# Reading a minibinder's interface with an archaeal cupin

The surface covered by the binder was a patch of strands and loops, mixing hydrophobic, polar and charged side chains, on a cupin type-2 domain-containing protein from Candidatus Bathyarchaeota archaeon. The binder, a 66-residue minibinder, met this patch mainly with its second helix, the following loop and its first strand.

Target sequence, possibly one domain of the protein: MTKLGIQVIEPETVIATDGVEDAVIDSVSNGATDTRGLSISVVRFPRGIRRPWSSHPQDQYAWIISGTGVIASEDGEVKLTSGTLVFIPANTMHQHGASYEAAMTQLSIIGGDKPRDTRLSFF

Starting binder sequence: MKSYEEIYEEAKKEAEKYELDPYSKFYRDVKSVLSELDDYTSVKYDGKFYLVFYLDGKYYAKEVER

Backbone model:
């Protein structure tokens, strides 16, 4: 009997908010399977909520699943509709969020040197 | 000028100095950012730049220059 190698991955909530105004993150990346892994998450933003500005050494893609996203860089910000893919190059100071018009859900894909760190699941 | 990796390795040796208050908004924001990343990253918060990191169940922030 041959193992197919295909996996179905159920996301696991790793950031549940203590308040109503924080982004909620469901981790998917445990199924990336390579030694350097991709971090893959579904991030749900209430209306008008923004995550902190951050910069990291991995490239990032963000696909807007639903709602209206806002992506900001030092050069300005753009509003993005569902079905839009955003590329954020490594080491770019950036900010993700939802517009005030709608909550937003994005698929986040971040390249990295290792699989998503499971230590964050020990809360 | 040190790299963020060098700052991270040095900060771990004195991590207690940089421990975030788990009831603060900054702590929640750092936890959120690091949930998608590995050991450390940089953030901008209240007009200041920080190297933020996770170690042994706790979150830390050390102010850095841009």
């Amino acid at each position: 009997m041959t193992k197919l190698g295909i996996q179905v991955i159920e996301p696991e909530t790793v950031i549940a908010t203590d308040g109503v105004e924080d982004a909620v993150i469901d981790s998917v990346s445990n199924g990336a399977t390579d030694t350097r892994g991709l971090s893959i998450s579904v991030v749900r933003f209430p209306r008008g909520i923004r995550r902190p500005w951050s910069s990291h050494p991995q490239d990032q893609y963000a696909w807007i699943i639903s709602g209206t996203g806002v992506i900001a860089s030092e050069d300005g910000e753009v509003k993005l509709t569902s079905g839009t893919l955003v590329f954020i190059p490594a080491n770019t100071m950036h900010q993700h969020g939802a517009s005030y018009e709608a909550a937003m859900t994005q698929l986040s894909i971040i390249g990295g040197d290792k699989p998503r760190d499971t230590r964050l699941s020990f809360f | 000028m040190k790299s963020y990796e060098e700052i991270y390795e040095e900060a771990k040796k004195e991590a207690e100095k940089y421990e975030l208050d788990p009831y603060s908004k900054f702590y929640r924001d750092v936890k959120s950012v690091l949930s998608e990343l590995d050991d450390y990253t940089s953030v901008k918060y209240d007009g200041k730049f920080y190297l933020v990191f996770y170690l042994d169940g706790k979150y830390y922030a050390k102010e850095v220059e841009r």

All structures and effects described here came from computation, not experiment. Each variant was built on the baseline, meaning the best design up to that point, and its changes were kept only if it outperformed that baseline.

## S35G/E36Q

In helix 2, binder Ser35 rested against target Ile15. Binder Glu36 formed a salt bridge with target Arg51, hydrogen-bonded to Ser108, touched Ile110 and made a backbone hydrogen bond with Ser39.

In the S35G/E36Q variant, the binder's predicted hold on the target was much weaker. No reliable binding arrangement emerged. Glycine tends to destabilize helices and glutamine cannot form a salt bridge, so either change could have contributed.

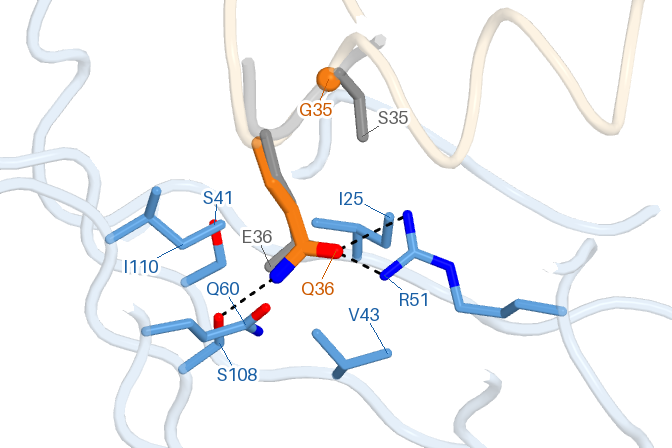
Binder changes S35G and E36Q near target Ile25, Arg51, Ser108 and Ile110, with old side chains gray, new ones orange and target residues blue. Each close-up shows one of several predicted models, with close polar atoms joined by dashes; some don't hold up in repeat predictions, and the text doesn't count them.

## D29L/D38P

Binder Asp29, in helix 2, lay against target Pro52, while binder Asp38, in the following loop, formed a salt bridge with target Lys114.

D29L/D38P was predicted to render the binder less potent at binding than the baseline. The complex could not be modelled with confidence. The pair removed two negative charges, and proline may also have constrained the loop.

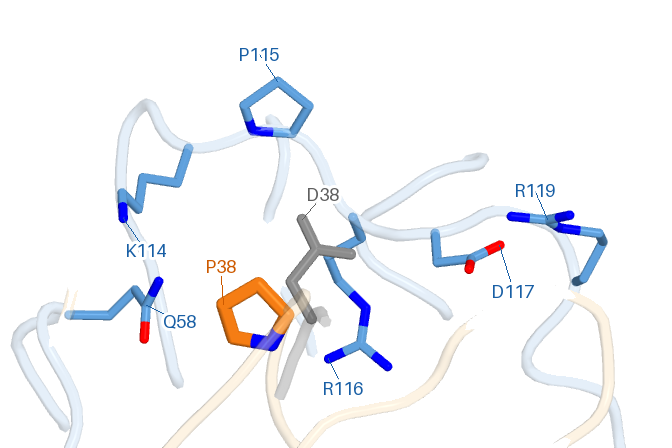
Binder change D38P near target Gln58, Lys114 and Arg116.

## L34W/E36T

Binder Leu34, in helix 2, had no persistent target contact, whereas Glu36 held its salt bridge to target Arg51.

L34W/E36T was computed to be strongly unfavorable for binding, and the binder's placement became uncertain. Threonine is short, uncharged and poorly suited to helices, and a bulky tryptophan may have disturbed the binder's own packing.

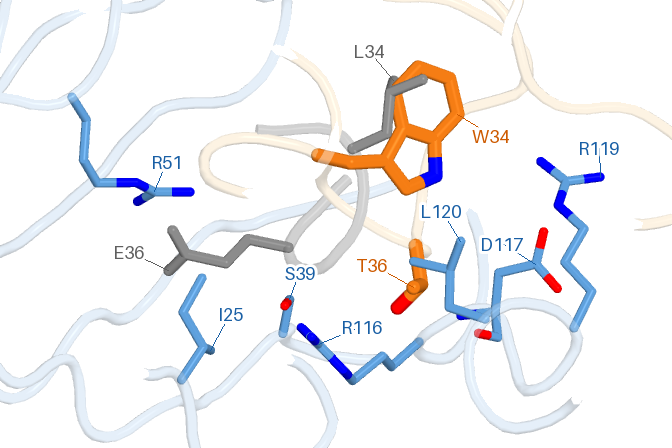
Binder changes L34W and E36T, laid onto the baseline's pose, near target Ile25, Ser39, Arg51 and Arg119.

## E36M/S42G

Binder Glu36 again started from its polar contacts with target Arg51 and Ser108. Binder Ser42, in strand 1, hydrogen-bonded to the backbone of target Ser55 through both its backbone and its side chain.

Adding E36M/S42G was expected to make binding tighter, and this variant became the baseline. Binder Met36 packed against target Ile25, Ser41, Val43 and Ile110 and kept the backbone bond with Ser39, while binder Gly42 retained the backbone pairing with target Ser55. The binder shifted, bringing its Tyr4 onto target Ser55 and His56 and breaking the salt bridge between its Arg28 and target Asp22.

A flexible, nonpolar methionine plausibly suited this largely hydrophobic patch better than glutamate, which is costly to strip of water. The glycine and the shift may also have contributed.

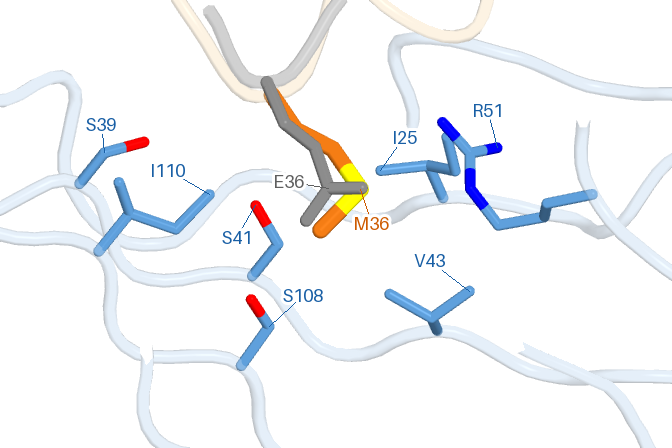
Binder change E36M among target Ile25, Ser41, Val43, Arg51 and Ile110.

## Y4M/L37G

Binder Tyr4, in helix 1, now hydrogen-bonded to target Ser55 and Asn91 and packed against Ser55, His56, Pro57 and Phe122. Binder Leu37, in the loop after helix 2, lay against target His56 and Ile110.

In silico, this variant's affinity declined sharply relative to the baseline. Binder Met4 kept only target Phe122, and binder Gly37 merely grazed the surface. Losing the tyrosine's ring and hydroxyl along with the leucine's bulk probably outweighed the packing gained by binder Val33 and Phe49.

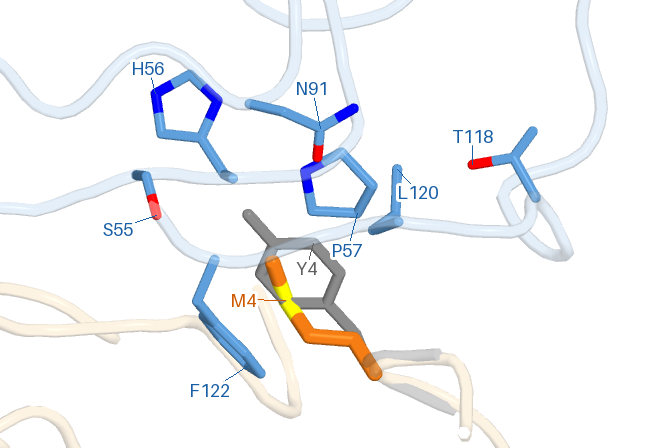
Binder change Y4M near target Ser55, His56, Pro57, Asn91 and Phe122.

## D29Y/D38Q

Binder Asp29 still lay against target Pro52, but binder Asp38 now only brushed target Ala32 and Thr33.

With D29Y/D38Q, the binder's modelled hold on the target was far weaker. Binder Tyr29 still packed against target Pro52, and binder Gln38 skimmed target Ala32. The contacts did not explain the loss, though both acidic side chains were gone.

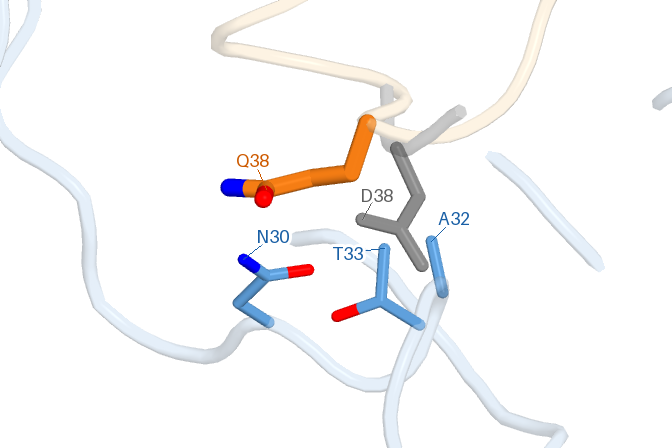
Binder change D38Q near target Asn30, Ala32 and Thr33.

## K25L/T41Q

Binder Lys25, in helix 2, made no lasting target contact. Binder Thr41, in strand 1, hydrogen-bonded to the backbone of target Ser55.

The prediction was that K25L/T41Q would leave the binder much less potent at binding. No dependable complex was obtained. The longer glutamine may have fitted poorly beside the paired backbones, although the leucine's part remained unknown.

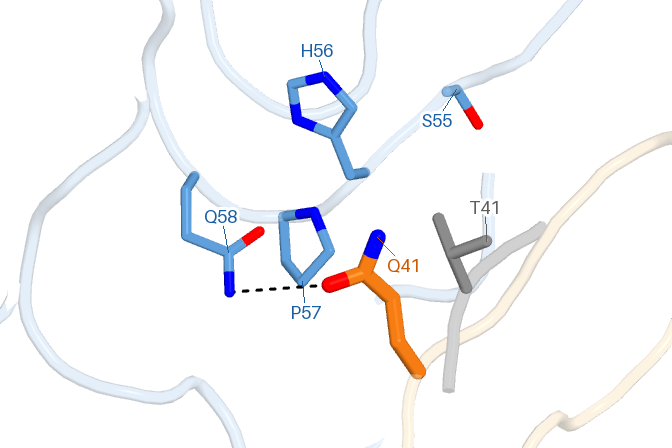
Binder change T41Q near target Ser55, His56, Pro57 and Gln58.

## K31N/V33L

In helix 2, binder Lys31 lightly touched target Ile15, and binder Val33 packed against target Pro52.

K31N/V33L was predicted to be highly unfavorable for binding, leaving the binder without a well-defined position. Leucine may have been too large beside the target's proline, and asparagine favors helices less than lysine does.

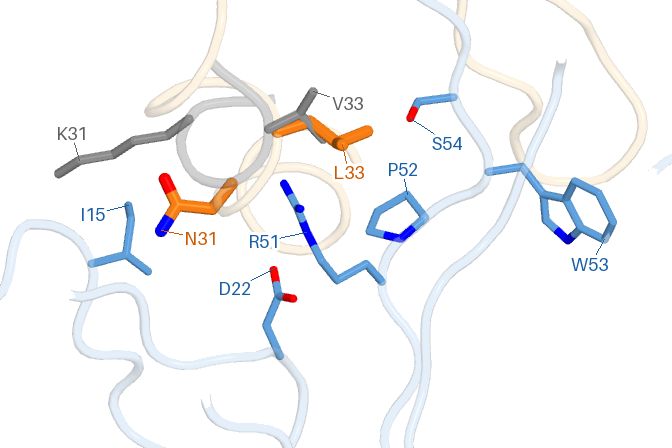
Binder changes K31N and V33L near target Ile15, Arg51, Pro52 and Ser54.

## D29Y/G42F

Binder Asp29 contacted target Pro52, and binder Gly42 paired with the backbone of target Ser55.

Adding D29Y/G42F was expected to weaken binding greatly, and the resulting complex was unreliable. A phenyl ring might have crowded the backbone pairing, but D29Y had already appeared in a large loss, so phenylalanine could not be singled out.

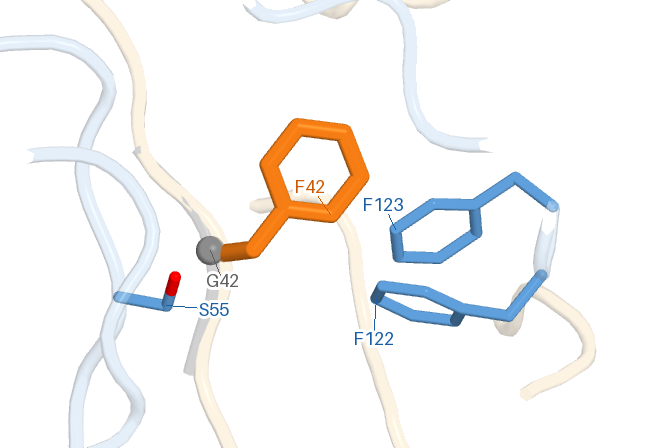
Binder change G42F near target Ser55, Phe122 and Phe123.

## E6D/V33T

Binder Glu6, in helix 1, had no regular target contact, while binder Val33 sat against target Pro52.

The computed affinity of E6D/V33T fell below the baseline's. Binder Asp6 stayed clear of the target. Binder Thr33 exchanged the proline contact for a hydrogen bond to target Arg51, and binder Met1 reached target Arg119. Threonine resembles valine in shape, so the result hinted that nonpolar packing mattered here, though aspartate could also have weakened helix 1.

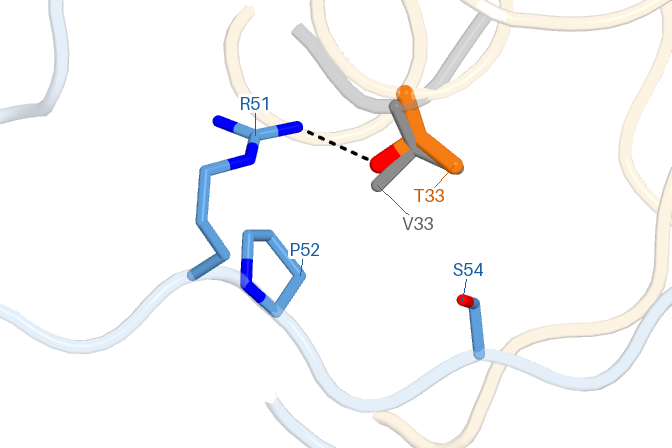
Binder change V33T near target Arg51, Pro52 and Ser54.

## S3T/G42V

Binder Ser3, just before helix 1, touched target Thr118, and binder Gly42 paired with target Ser55.

In the S3T/G42V variant, the binder's predicted hold was stronger, making it the new baseline. Binder Thr3 had no consistent contact, and binder Val42 preserved the backbone pairing. The binder shifted again: its Asp39 hydrogen-bonded to target Gln58 and its Tyr40 packed against target Pro57, while its Tyr4 left target Ser55 and His56. Valine's preference for strands may have helped, but neither change was tested alone.

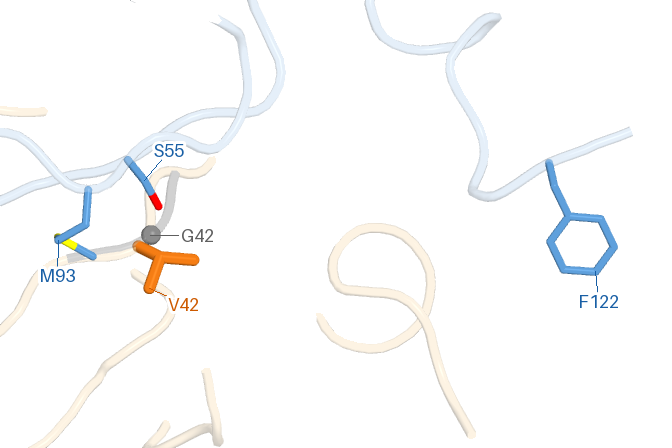
Binder change G42V near target Ser55, Met93 and Phe122.

## D38Q/V42G

In this baseline, binder Asp38 packed against target Ala32, and binder Val42 paired with target Ser55.

D38Q/V42G was modelled as making the binder less potent at binding. Binder Gln38 touched target Gly31, Ala32 and Asp113, and binder Gly42 kept the pairing. As the binder moved, its Tyr4 returned to target Ser55 and His56, but its Asp39 and Tyr40 lost their contacts. That exchange, or the missing charge, may have been responsible.

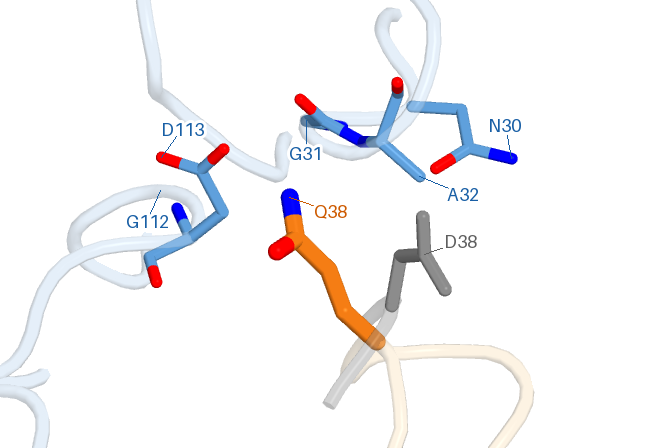
Binder change D38Q near target Gly31, Ala32 and Asp113.

## L37G/V42G

Binder Leu37 packed against target His56 and Ile110, while binder Val42 held the backbone pairing with target Ser55.

L37G/V42G was computed to be unfavorable for binding. The pairing survived, but binder Gly37 made no stable contact. The binder shifted, regaining the Tyr4 contacts and losing those of its Asp39 and Tyr40, and its Met36 came off target Val43. The leucine may therefore have helped seat the neighboring methionine.

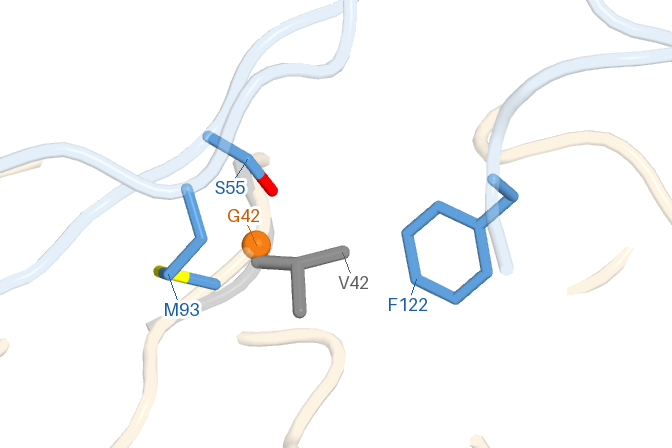
Binder change V42G near target Ser55, Met93 and Phe122.

## T3S/D29Y

Binder Thr3 had no persistent target partner, and binder Asp29 lay against target Pro52.

Adding T3S/D29Y was expected to make binding much weaker, and no trustworthy arrangement was found. Serine at position 3 had been tolerated in earlier baselines, so suspicion fell mainly on the tyrosine.

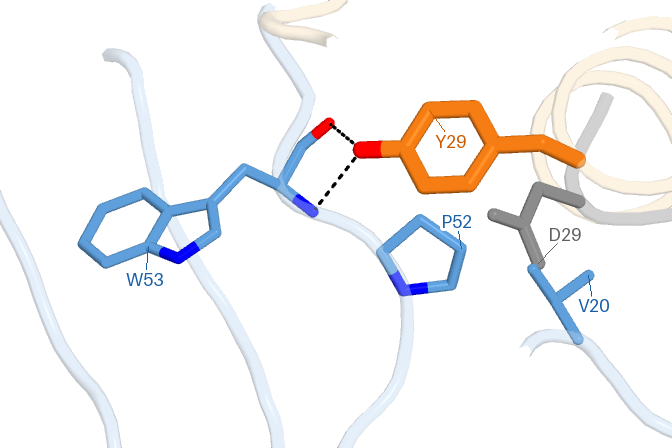
Binder change D29Y near target Val20, Pro52 and Trp53.

## Y4M/D38Q

Binder Tyr4 made no steady contact in this baseline, while binder Asp38 rested on target Ala32.

In silico, affinity dropped far below the baseline's. Neither new residue engaged the target consistently, and binder Asp39 lost its hydrogen bond to target Gln58. Glutamine may have unsettled the binder's loop, though these modest contact changes did not fully explain so large a drop.

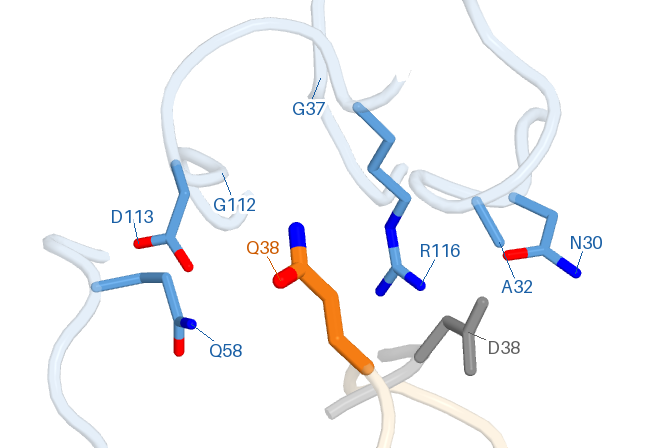
Binder change D38Q near target Ala32, Gln58 and Asp113.

## D29Y/V42G

Binder Asp29 touched target Pro52, and binder Val42 paired with target Ser55.

With D29Y/V42G, the binder's predicted hold was greatly weakened, and its placement was unresolved. Glycine had supported the pairing before, whereas Tyr29 had accompanied a large loss with every partner change, again suggesting that the ring or the missing charge was at fault.

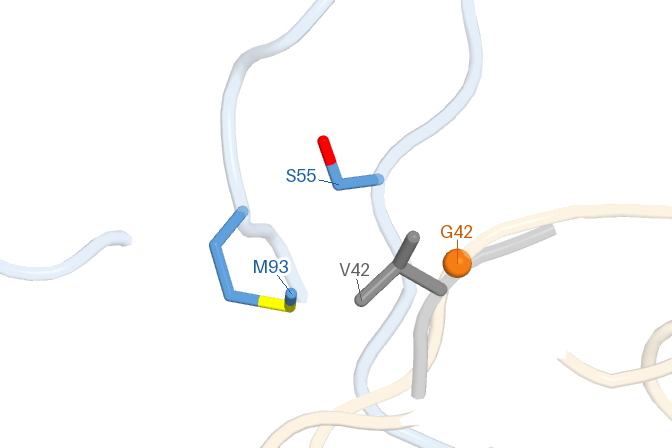
Binder change V42G near target Ser55 and Met93.

## T3S/D39K

Binder Thr3 lacked a regular contact, while binder Asp39, in the loop before strand 1, hydrogen-bonded to target Gln58.

T3S/D39K was predicted to render the binder far less potent at binding, with no convincing model of the complex. Lysine cannot accept a hydrogen bond as aspartate does, and its positive charge may have been repelled by nearby target Arg116.

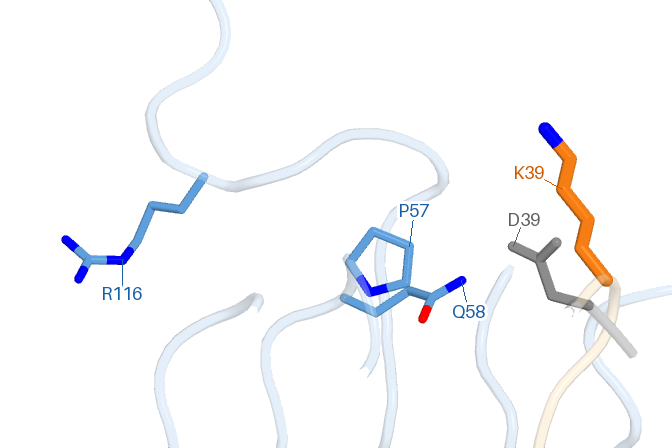
Binder change D39K near target Pro57, Gln58 and Arg116.

## T41A/V42G

Binder Thr41 by now only grazed target Ser54, Ser55 and His56, and binder Val42 paired with target Ser55.

T41A/V42G was computed to be favorable for binding and became the baseline. Binder Ala41 lightly touched target Ser55, and binder Gly42 kept the pairing. The binder shifted, restoring its Tyr4 to target Ser55 and His56. Its Asp39 lost target Gln58, but its Tyr40 stayed on target Pro57.

Unlike the earlier returns to glycine, this one held both tyrosines on the target. The smaller alanine may have made room for that, although it was never tested alone.

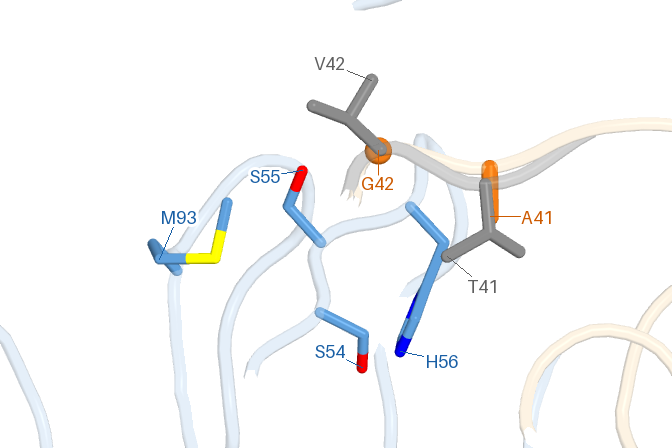
Binder changes T41A and V42G near target Ser54, Ser55, His56 and Met93.

## L37E/V64W

Binder Leu37 packed against target His56 and Ile110, and binder Val64, near the C-terminus, against target Phe122 and Phe123.

Adding L37E/V64W was expected to weaken binding substantially. Binder Glu37 kept the leucine's partners but placed a charge against the hydrophobic isoleucine. Binder Trp64 touched only target Phe122, and binder Ile7 also lost target Phe123. Either a partly buried charge or an oversized ring could have been costly.

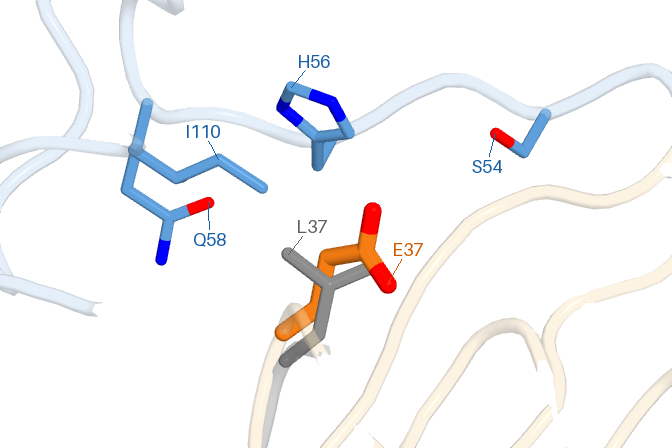
Binder change L37E near target Ser54, His56, Gln58 and Ile110.

## The final design and what the target wanted

The best design was the T41A/V42G variant, which differed from the start by S3T/E36M/T41A/S42G. Its predicted binding was far better than the start's, and its interface was modelled with confidence.

Final binder sequence: MKTYEEIYEEAKKEAEKYELDPYSKFYRDVKSVLSMLDDYAGVKYDGKFYLVFYLDGKYYAKEVER

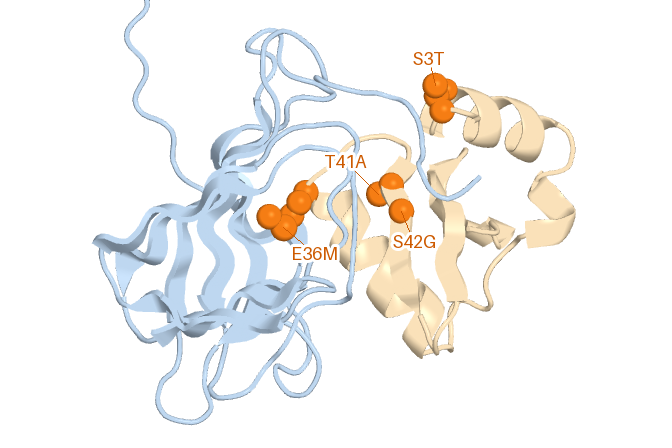
The whole final complex, with the target pale blue, the binder pale orange and side chains that differ from the start as orange spheres.

Because changes came in pairs, preferences at single positions remained inferences. The predictions favored a hydrophobic center, with binder Met36 against target Ile25, Val43 and Ile110, and binder Leu37 against target His56 and Ile110. Beside it, binder Asp29 and Val33 met target Pro52, and binder Ser32 hydrogen-bonded to target Asp22 and Arg51.

Along strand 1, the backbones of binder positions 42 and 44 paired with target Ser55 and Trp53. The predictions favored a small alanine at 41 with glycine at 42, although valine also served at 42 in a shifted arrangement. Aromatic contacts completed the interface: binder Tyr4 hydrogen-bonded to target Ser55 and Asn91, binder Tyr40 covered target Pro57, and binder Ile7, Phe49 and Val64 together covered target Phe122 and Phe123.

The predictions argued against replacing the binder's aspartates at 29, 38 and 39, especially with tyrosine at 29. They also disfavored variants with methionine at binder position 4, leucine or threonine at 33, glutamine or threonine at 36, glycine or glutamate at 37, and larger side chains such as glutamine at 41, phenylalanine at 42 or tryptophan at 64.